# Editing a minibinder against Apatococcus peptide-methionine (S)-S-oxide reductase

The target is peptide-methionine (S)-S-oxide reductase from Apatococcus, a member of an enzyme family that repairs oxidized methionine.

Target sequence, possibly one domain of the protein: MASNGNVPSNLETATFGMGCFWSPDATFSKVEGVVKTSVGYTGGSNPEPTYNSVCSNDGHTEAIKVVYDPSKVSYEQLLKTFITHHDPSRASGKAQYKSGIWTHDESQEAAARKVLQDYTDSHNGKQVATSVEPAGAWHDAEDYHQKYYVKETASTMI

Starting minibinder, 85 residues: GKEKVREAYLFYLELLEKAVEEEDKFSAIATAMGLILVAMYYDYDEEIDRKVMLIAGDILKLFFEGASKEDVLKKIRELKKEVRQ

The site combines loops and helices. The target's loops supply Gly19, Cys20, Trp22 and Tyr97, along with the positively charged Arg90 and Lys94. Its helices supply one patch around Tyr51 and Cys55 and another around Tyr144. The binder meets this surface with helix 2, helix 3 and the loop between them.

All structures and outcomes here are computed predictions, not laboratory measurements. Each design is made from, and compared with, the best one so far, called the reference.

## The Arg90 loop and the Cys55 patch

Design 1, Tyr41Trp + Arg50Lys + Glu65Ile, comes out far behind the starting design in the prediction. In the reference, Tyr41 rests on target Arg90 with a backbone hydrogen bond, Arg50 lies against target Cys55 and Ser56, and Glu65 meets target Tyr144. The variant cannot be placed reliably, so its contacts offer no explanation.

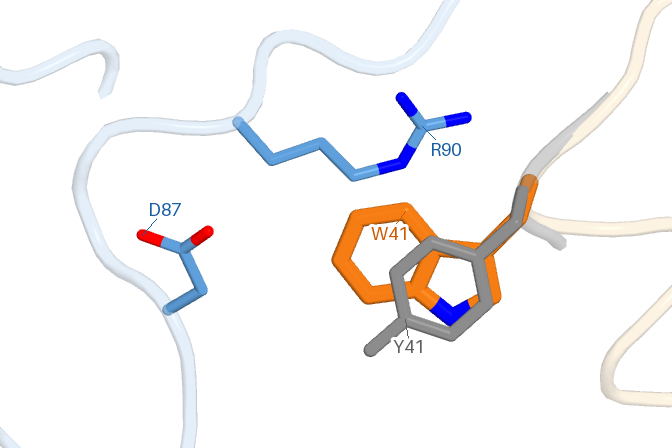
Tyr41Trp laid onto the earlier design's pose, with the old side chain gray, the new one orange, and target Asp87 and Arg90 blue. These views use one predicted model apiece and draw its polar contacts as dashes; the text counts only contacts that most of the models share.

Design 2, Arg50Asp + Leu54Phe, underperforms by a wide margin in silico. The original side chains together cover target Asn52, Cys55 and Ser56. A short acid and a bulky ring may fit that patch poorly, but there is no dependable pose to check this against.

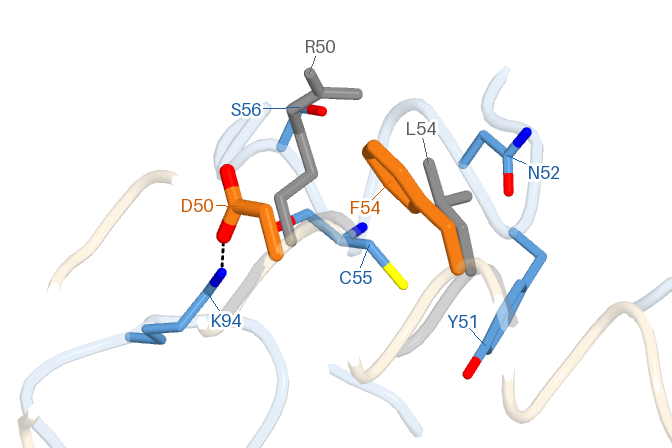
Leu54Phe and Arg50Asp with target Tyr51, Asn52, Cys55, Ser56 and Lys94.

Design 3, Tyr41Glu + Met53Thr + Phe64Gln, is predicted to diminish binding. Glu41 only grazes target Arg90. Thr53 keeps the backbone hydrogen bond to target Tyr51 and the contact with Tyr97, but loses methionine's reach to Cys55 and Lys94. Gln64 hydrogen-bonds to target Lys151, where phenylalanine rests in the reference, and meets Tyr144. Thinner packing at binder positions 41 and 53 may outweigh that gain.

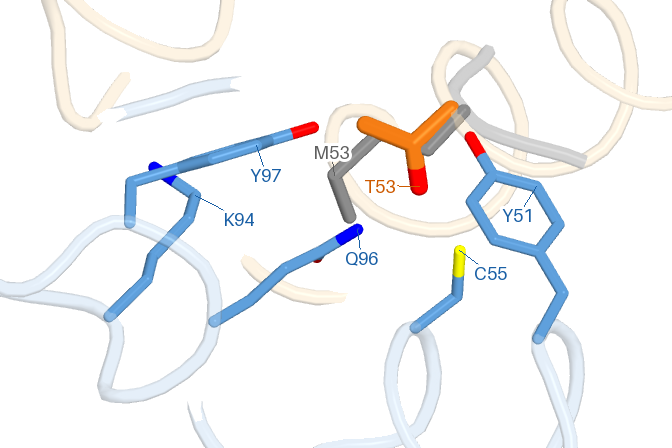
Met53Thr with target Tyr51, Cys55, Lys94, Gln96 and Tyr97.

Design 4, Ala39Val + Met53Asp, outperforms the reference in silico. Val39 keeps alanine's backbone hydrogen bond to target Lys94 and adds packing against it. Asp53 retains target Tyr51, Cys55 and Tyr97, lets go of Lys94, and accepts a hydrogen bond from Tyr97, whose hydroxyl suits a polar partner. Elsewhere, binder Met40 and Tyr42 gain hydrogen bonds to target Ser92 and Arg90, while binder Asp49 loses its salt bridge to Lys94. Either edit could be responsible, and both carry forward.

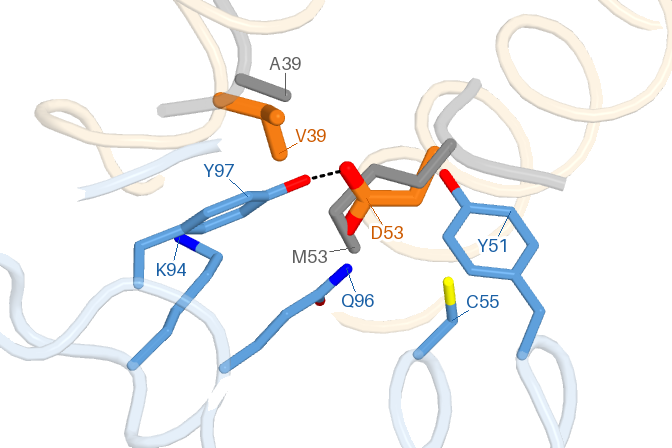
Met53Asp and Ala39Val with target Tyr51, Cys55, Lys94, Gln96 and Tyr97.

## Around target Trp22, Tyr51 and Tyr97

With Ile29Tyr + Ala32Val + Tyr41Asp, design 5 falls far behind in the prediction. Binder position 29 still contacts target Tyr148 and Glu152, position 32 still meets target Trp22, and Asp41 gains a salt bridge to target Arg90. However, binder Ile36 leaves Trp22, and the new hydrogen bonds from Met40 and Tyr42 disappear. The larger side chains may hold helix 2 out of position.

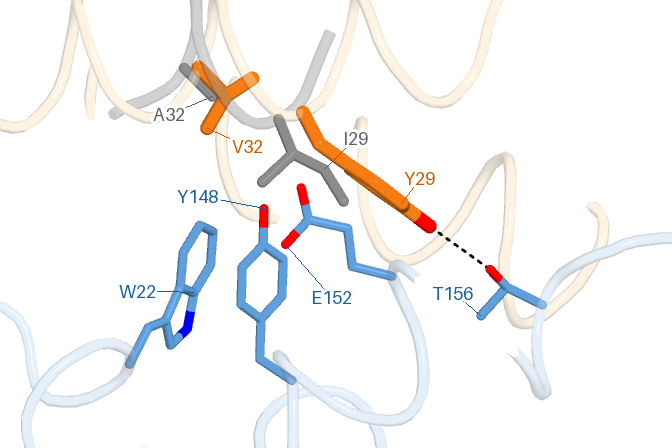
Ile29Tyr and Ala32Val with target Trp22, Tyr148, Glu152 and Thr156.

Design 6, Lys25Met + Gly57Asp + Gly66Pro, underperforms in silico. Where Gly57 hardly reaches the target, Asp57 presses against its Tyr51 and Tyr144 and hydrogen-bonds to Tyr144 and His145. Met25 gives up lysine's hold on target Glu152, position 66 stays out of contact, and binder Ile36 parts from target Trp22 and Tyr97. Burying an acid among aromatic rings may cost more than its hydrogen bonds return.

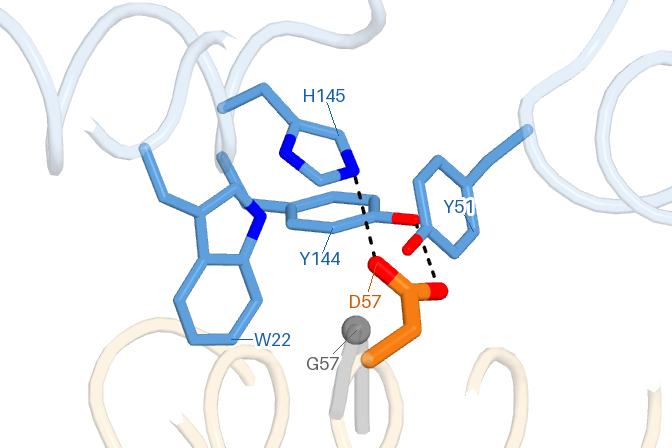
Gly57Asp with target Trp22, Tyr51, Tyr144 and His145.

Design 7, Lys25Met + Asp53Ser + Leu62Phe, is predicted to boost binding. Ser53 preserves the backbone bond to target Tyr51, the contact with Cys55 and the hydrogen bond to Tyr97, now without a charge. Binder Asp49 recovers its salt bridge to target Lys94, perhaps because a neighboring acid is gone. Met25 trades target Glu152 for a faint contact with Lys151, and position 62 has no lasting partner before or after. No edit is isolated, and all three enter the reference.

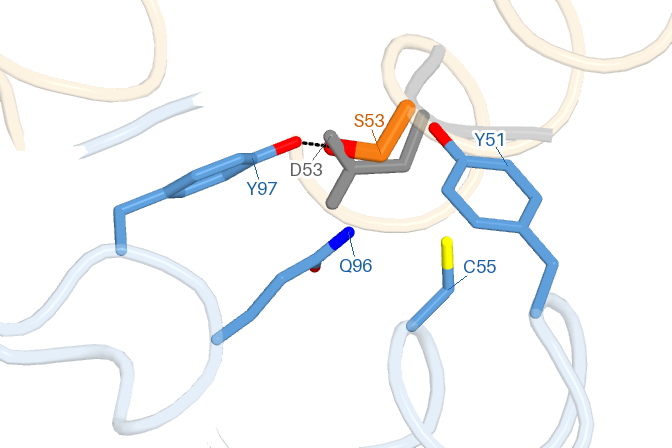
Asp53Ser with target Tyr51, Cys55, Gln96 and Tyr97.

Met40Lys + Leu54Phe puts design 8 far behind in the prediction. Lys40 stays against target Gly19 and Tyr97 but loses methionine's contact with Cys20 and its backbone bond to Arg90. Phe54 meets target Asn52 and Cys55 as leucine does, while binder Asp49 again releases target Lys94. Phe54 is shared with design 2, which makes it a suspect.

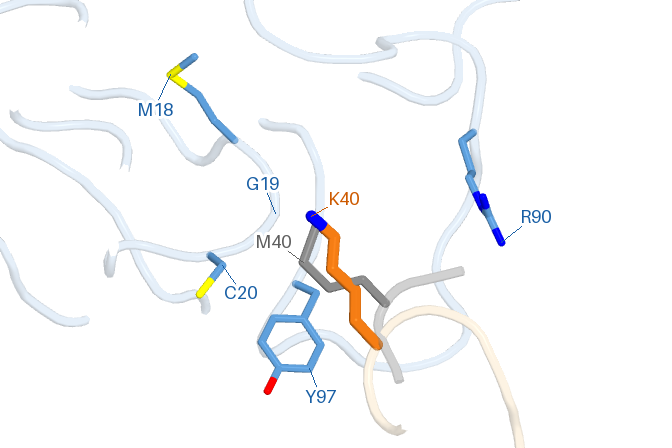
Met40Lys with target Met18, Gly19, Cys20, Arg90 and Tyr97.

Design 9, Ala32Asn + Ile36Met + Arg50His, underperforms heavily in silico. Asn32 puts a polar amide where alanine's methyl meets target Trp22. Met36 keeps target Cys20 but exchanges Tyr97 for Trp22, and His50 adds a hydrogen bond to the backbone of target Cys55. Binder Val39 and Leu60 lose packing with target Lys94 and His145, respectively. Crowding beside Trp22 would fit both this result and design 5.

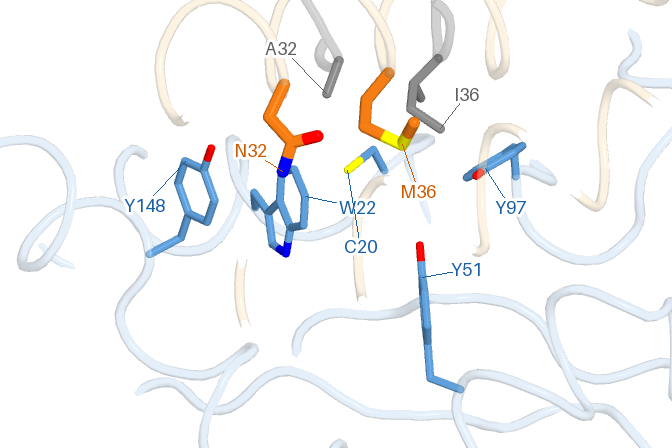
Ile36Met and Ala32Asn with target Cys20, Trp22, Tyr51, Tyr97 and Tyr148.

## The rim near the target's C-terminus

Design 10, Phe26Lys + Ile55Leu + Lys74Glu, comes out ahead in the prediction. None of these positions holds a persistent target contact before or after, so the contacts do not explain the gain. All three edits carry forward.

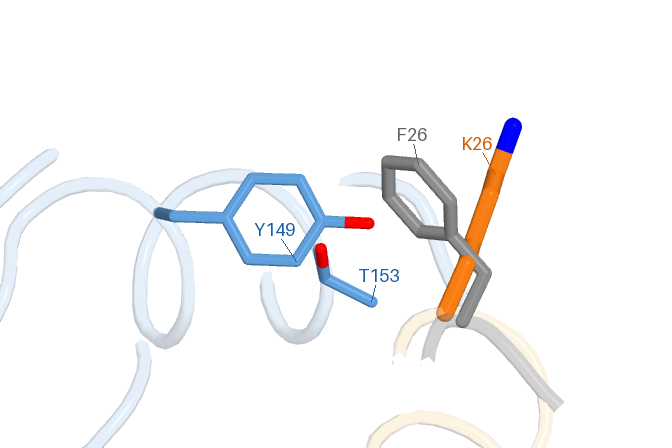
Phe26Lys with target Tyr149 and Thr153.

In design 11, Lys26Arg + Ile29Leu + Asp43Pro is predicted to diminish binding. Arg26 merely brushes target Ser155 and Thr156, and Leu29 trades isoleucine's contact with target Trp22 for glancing ones with Tyr148 and Glu152. Pro43 removes a salt bridge to target Lys94. The binder shifts, and its Asp49 also leaves that lysine, so lost charge pairing is a plausible cause.

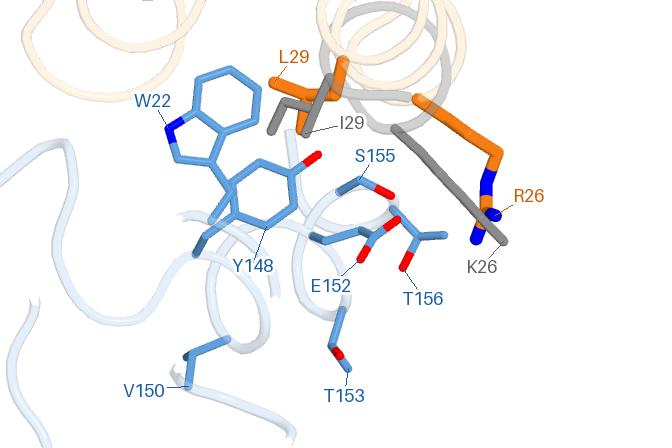
Ile29Leu and Lys26Arg with target Trp22, Tyr148, Glu152, Ser155 and Thr156.

## Helix 3 and the Tyr144 patch

Design 12, Leu60Asp + Phe64Glu, lands far behind in the prediction. Leu60 sits among the rings of target Trp22, Tyr144 and His145. Asp60 remains there and hydrogen-bonds to His145, while Glu64 keeps target Lys147 and adds Tyr144. The likely cost is stripping water from a carboxylate in a spot suited to a hydrophobic side chain.

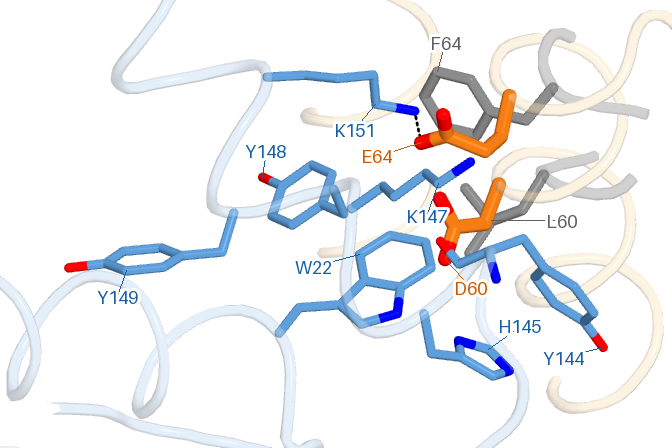
Leu60Asp and Phe64Glu with target Trp22, Tyr144, His145 and Lys147.

Design 13, Ile36Val + Leu54Phe + Leu60Phe, is predicted to diminish binding sharply. Val36 keeps isoleucine's partners and adds target Trp22, Phe54 keeps leucine's, and Phe60 exchanges target His145 for Tyr148. Binder Ala32 loses its contact with Trp22. The new rings may be too bulky for close seating, though Phe54, present in another large loss, again comes with other edits.

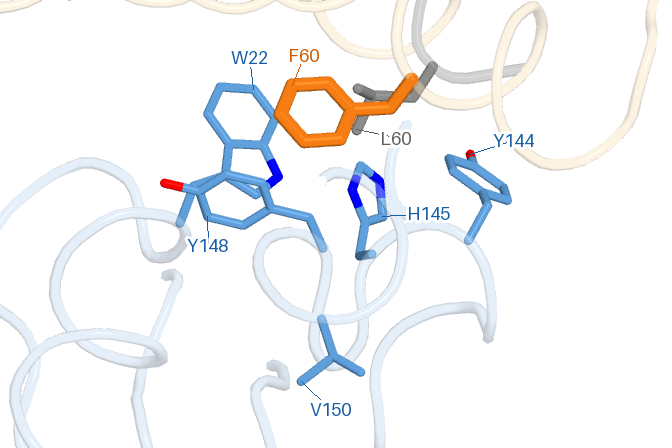
Leu60Phe with target Trp22, Tyr144, His145, Tyr148 and Val150.

With Gly57Leu + Lys61Asp, design 14 greatly underperforms in silico. In the reference, Gly57 skims target Tyr51 and Tyr144, and Lys61 lies along that same Tyr144. The variant's placement is too uncertain to read. Taken with design 6, the result suggests little room for a side chain at position 57.

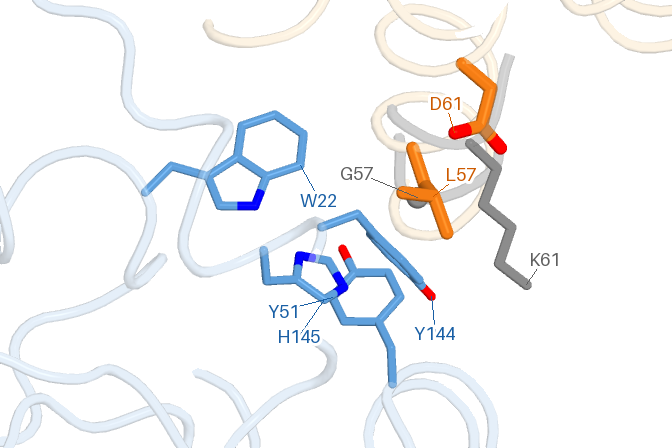
Gly57Leu and Lys61Asp with target Trp22, Tyr51, Tyr144 and His145.

Design 15, Met40Arg + Leu60Met, comes out about level in the prediction, and the reference stays. Arg40 loses target Cys20 but keeps Gly19 and Tyr97, hydrogen-bonds to the backbones of target Met18 and Tyr97, and adds a backbone bond to Ser92. Those bonds, absent with Lys40, may offset the cost of its charge. Met60 stays on target Trp22 and trades Tyr144 and His145 for Tyr148. Both edits may be tolerated, or their effects may cancel.

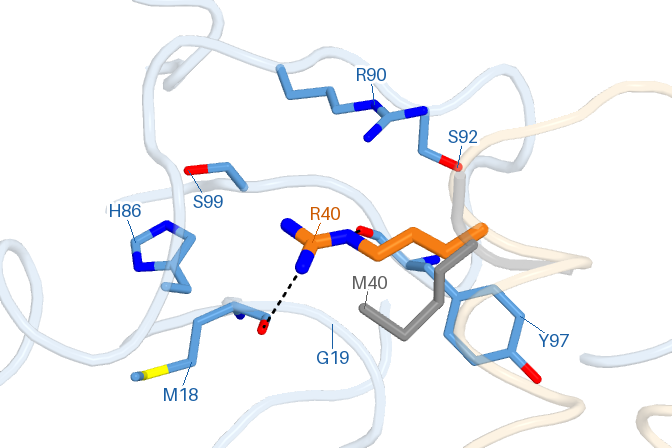
Met40Arg with target Met18, Gly19, Arg90, Ser92 and Tyr97.

Asp43Glu + Arg50His + Phe64Arg leaves design 16 behind in the prediction. In place of phenylalanine's contact with target Lys147, Arg64 hydrogen-bonds to the target backbone at Tyr144, Gln146 and Lys147. His50 again bonds to the backbone of target Cys55. Glu43, however, loses the salt bridge to target Lys94 and scarcely reaches Gly93, while binder Met40 leaves target Cys20. The acid's length may matter as well as its charge.

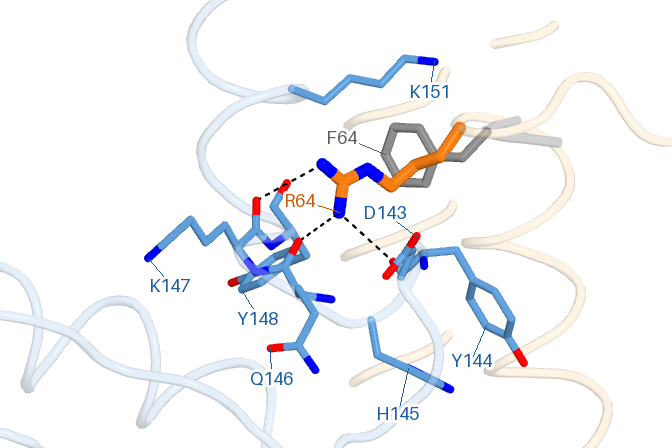
Phe64Arg with target Tyr144, Gln146, Lys147, Tyr148 and Lys151.

## From target Trp22 to the Lys94 loop

Design 17, Lys26Glu + Tyr41Glu + Ala56Met, underperforms in silico. Position 26 remains out of contact, and Glu41 gives up most of tyrosine's contact with target Arg90, as in design 3. Met56 meets target Trp22 as alanine does, but binder Ala32 loses that ring, possibly through crowding by the longer side chain.

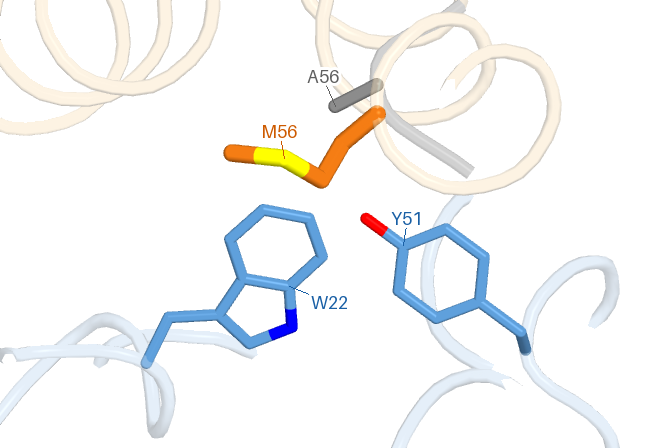
Ala56Met with target Trp22 and Tyr51.

Design 18, Gly34Pro + Val39Glu + Lys61Arg, is predicted to diminish binding. Where valine nestles against target Lys94 and Tyr97, Glu39 forms a salt bridge and hydrogen bonds. Binder Asp43 and Asp49 both lose their bridges to that lysine, so the new acid appears to compete with them. Arg61 keeps target Tyr144. Pro34, like glycine, has no stable target contact, but it may distort helix 2.

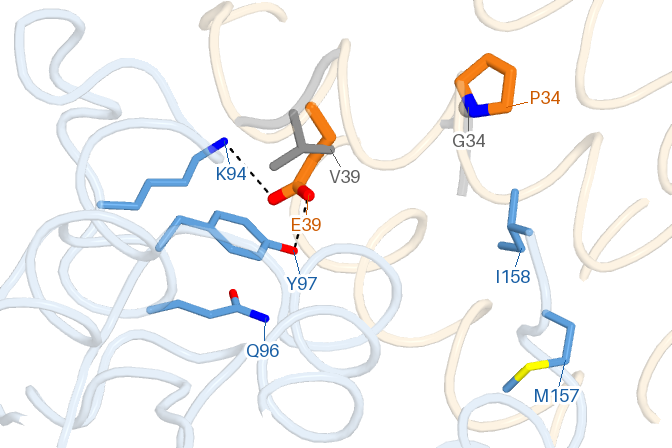
Val39Glu and Gly34Pro with target Lys94, Gln96, Tyr97, Met157 and Ile158.

## The whole interface

Design 10 is the best overall, far ahead of the start in the prediction and with a confidently modelled interface. It carries Lys25Met + Phe26Lys + Ala39Val + Met53Ser + Ile55Leu + Leu62Phe + Lys74Glu.

Final sequence: GKEKVREAYLFYLELLEKAVEEEDMKSAIATAMGLILVVMYYDYDEEIDRKVSLLAGDILKFFFEGASKEDVLEKIRELKKEVRQ

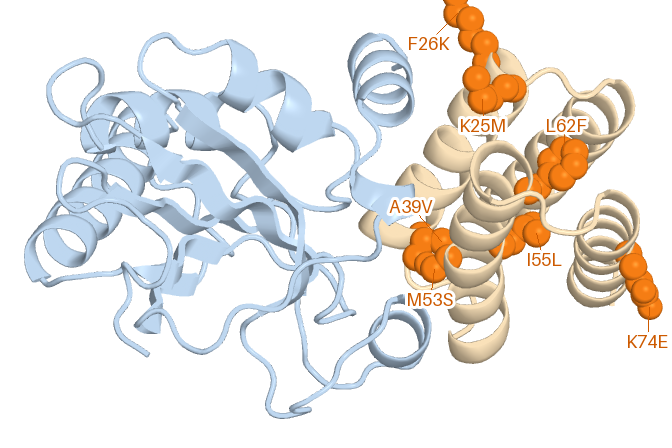
The whole final complex, with the target pale blue, the binder pale orange and side chains that differ from the start as orange spheres.

Because the edits come in groups, preferences at single positions are inferences. The predictions favor a hydrophobic face around target Trp22, made of binder Ile29, Met33 and Leu60 with small alanines at 32 and 56. Beside it, binder Ile36 and Met40 cover target Cys20 and Tyr97, and Val39 lies against target Lys94 and Tyr97. Arginine at 40 together with methionine at 60 fares about as well.

Among polar contacts, the predictions favor aspartates at binder positions 43 and 49 for target Lys94, and a small residue at 53 that hydrogen-bonds to target Tyr97, as serine and aspartate do here and threonine does not. At the edges, they favor keeping binder Tyr41 against target Arg90, Arg50 and Leu54 over the target's Cys55 patch, and Lys61, Phe64 and Glu65 by target Tyr144 and Lys147.

They argue against added bulk at binder positions 32, 54, 56 and 57, an acid at 39, 41 or 60, an aromatic ring at 60, and proline within helix 2. Extra hydrogen bonds or salt bridges are no assurance of better predicted binding, especially when existing packing or charge pairs are lost with them.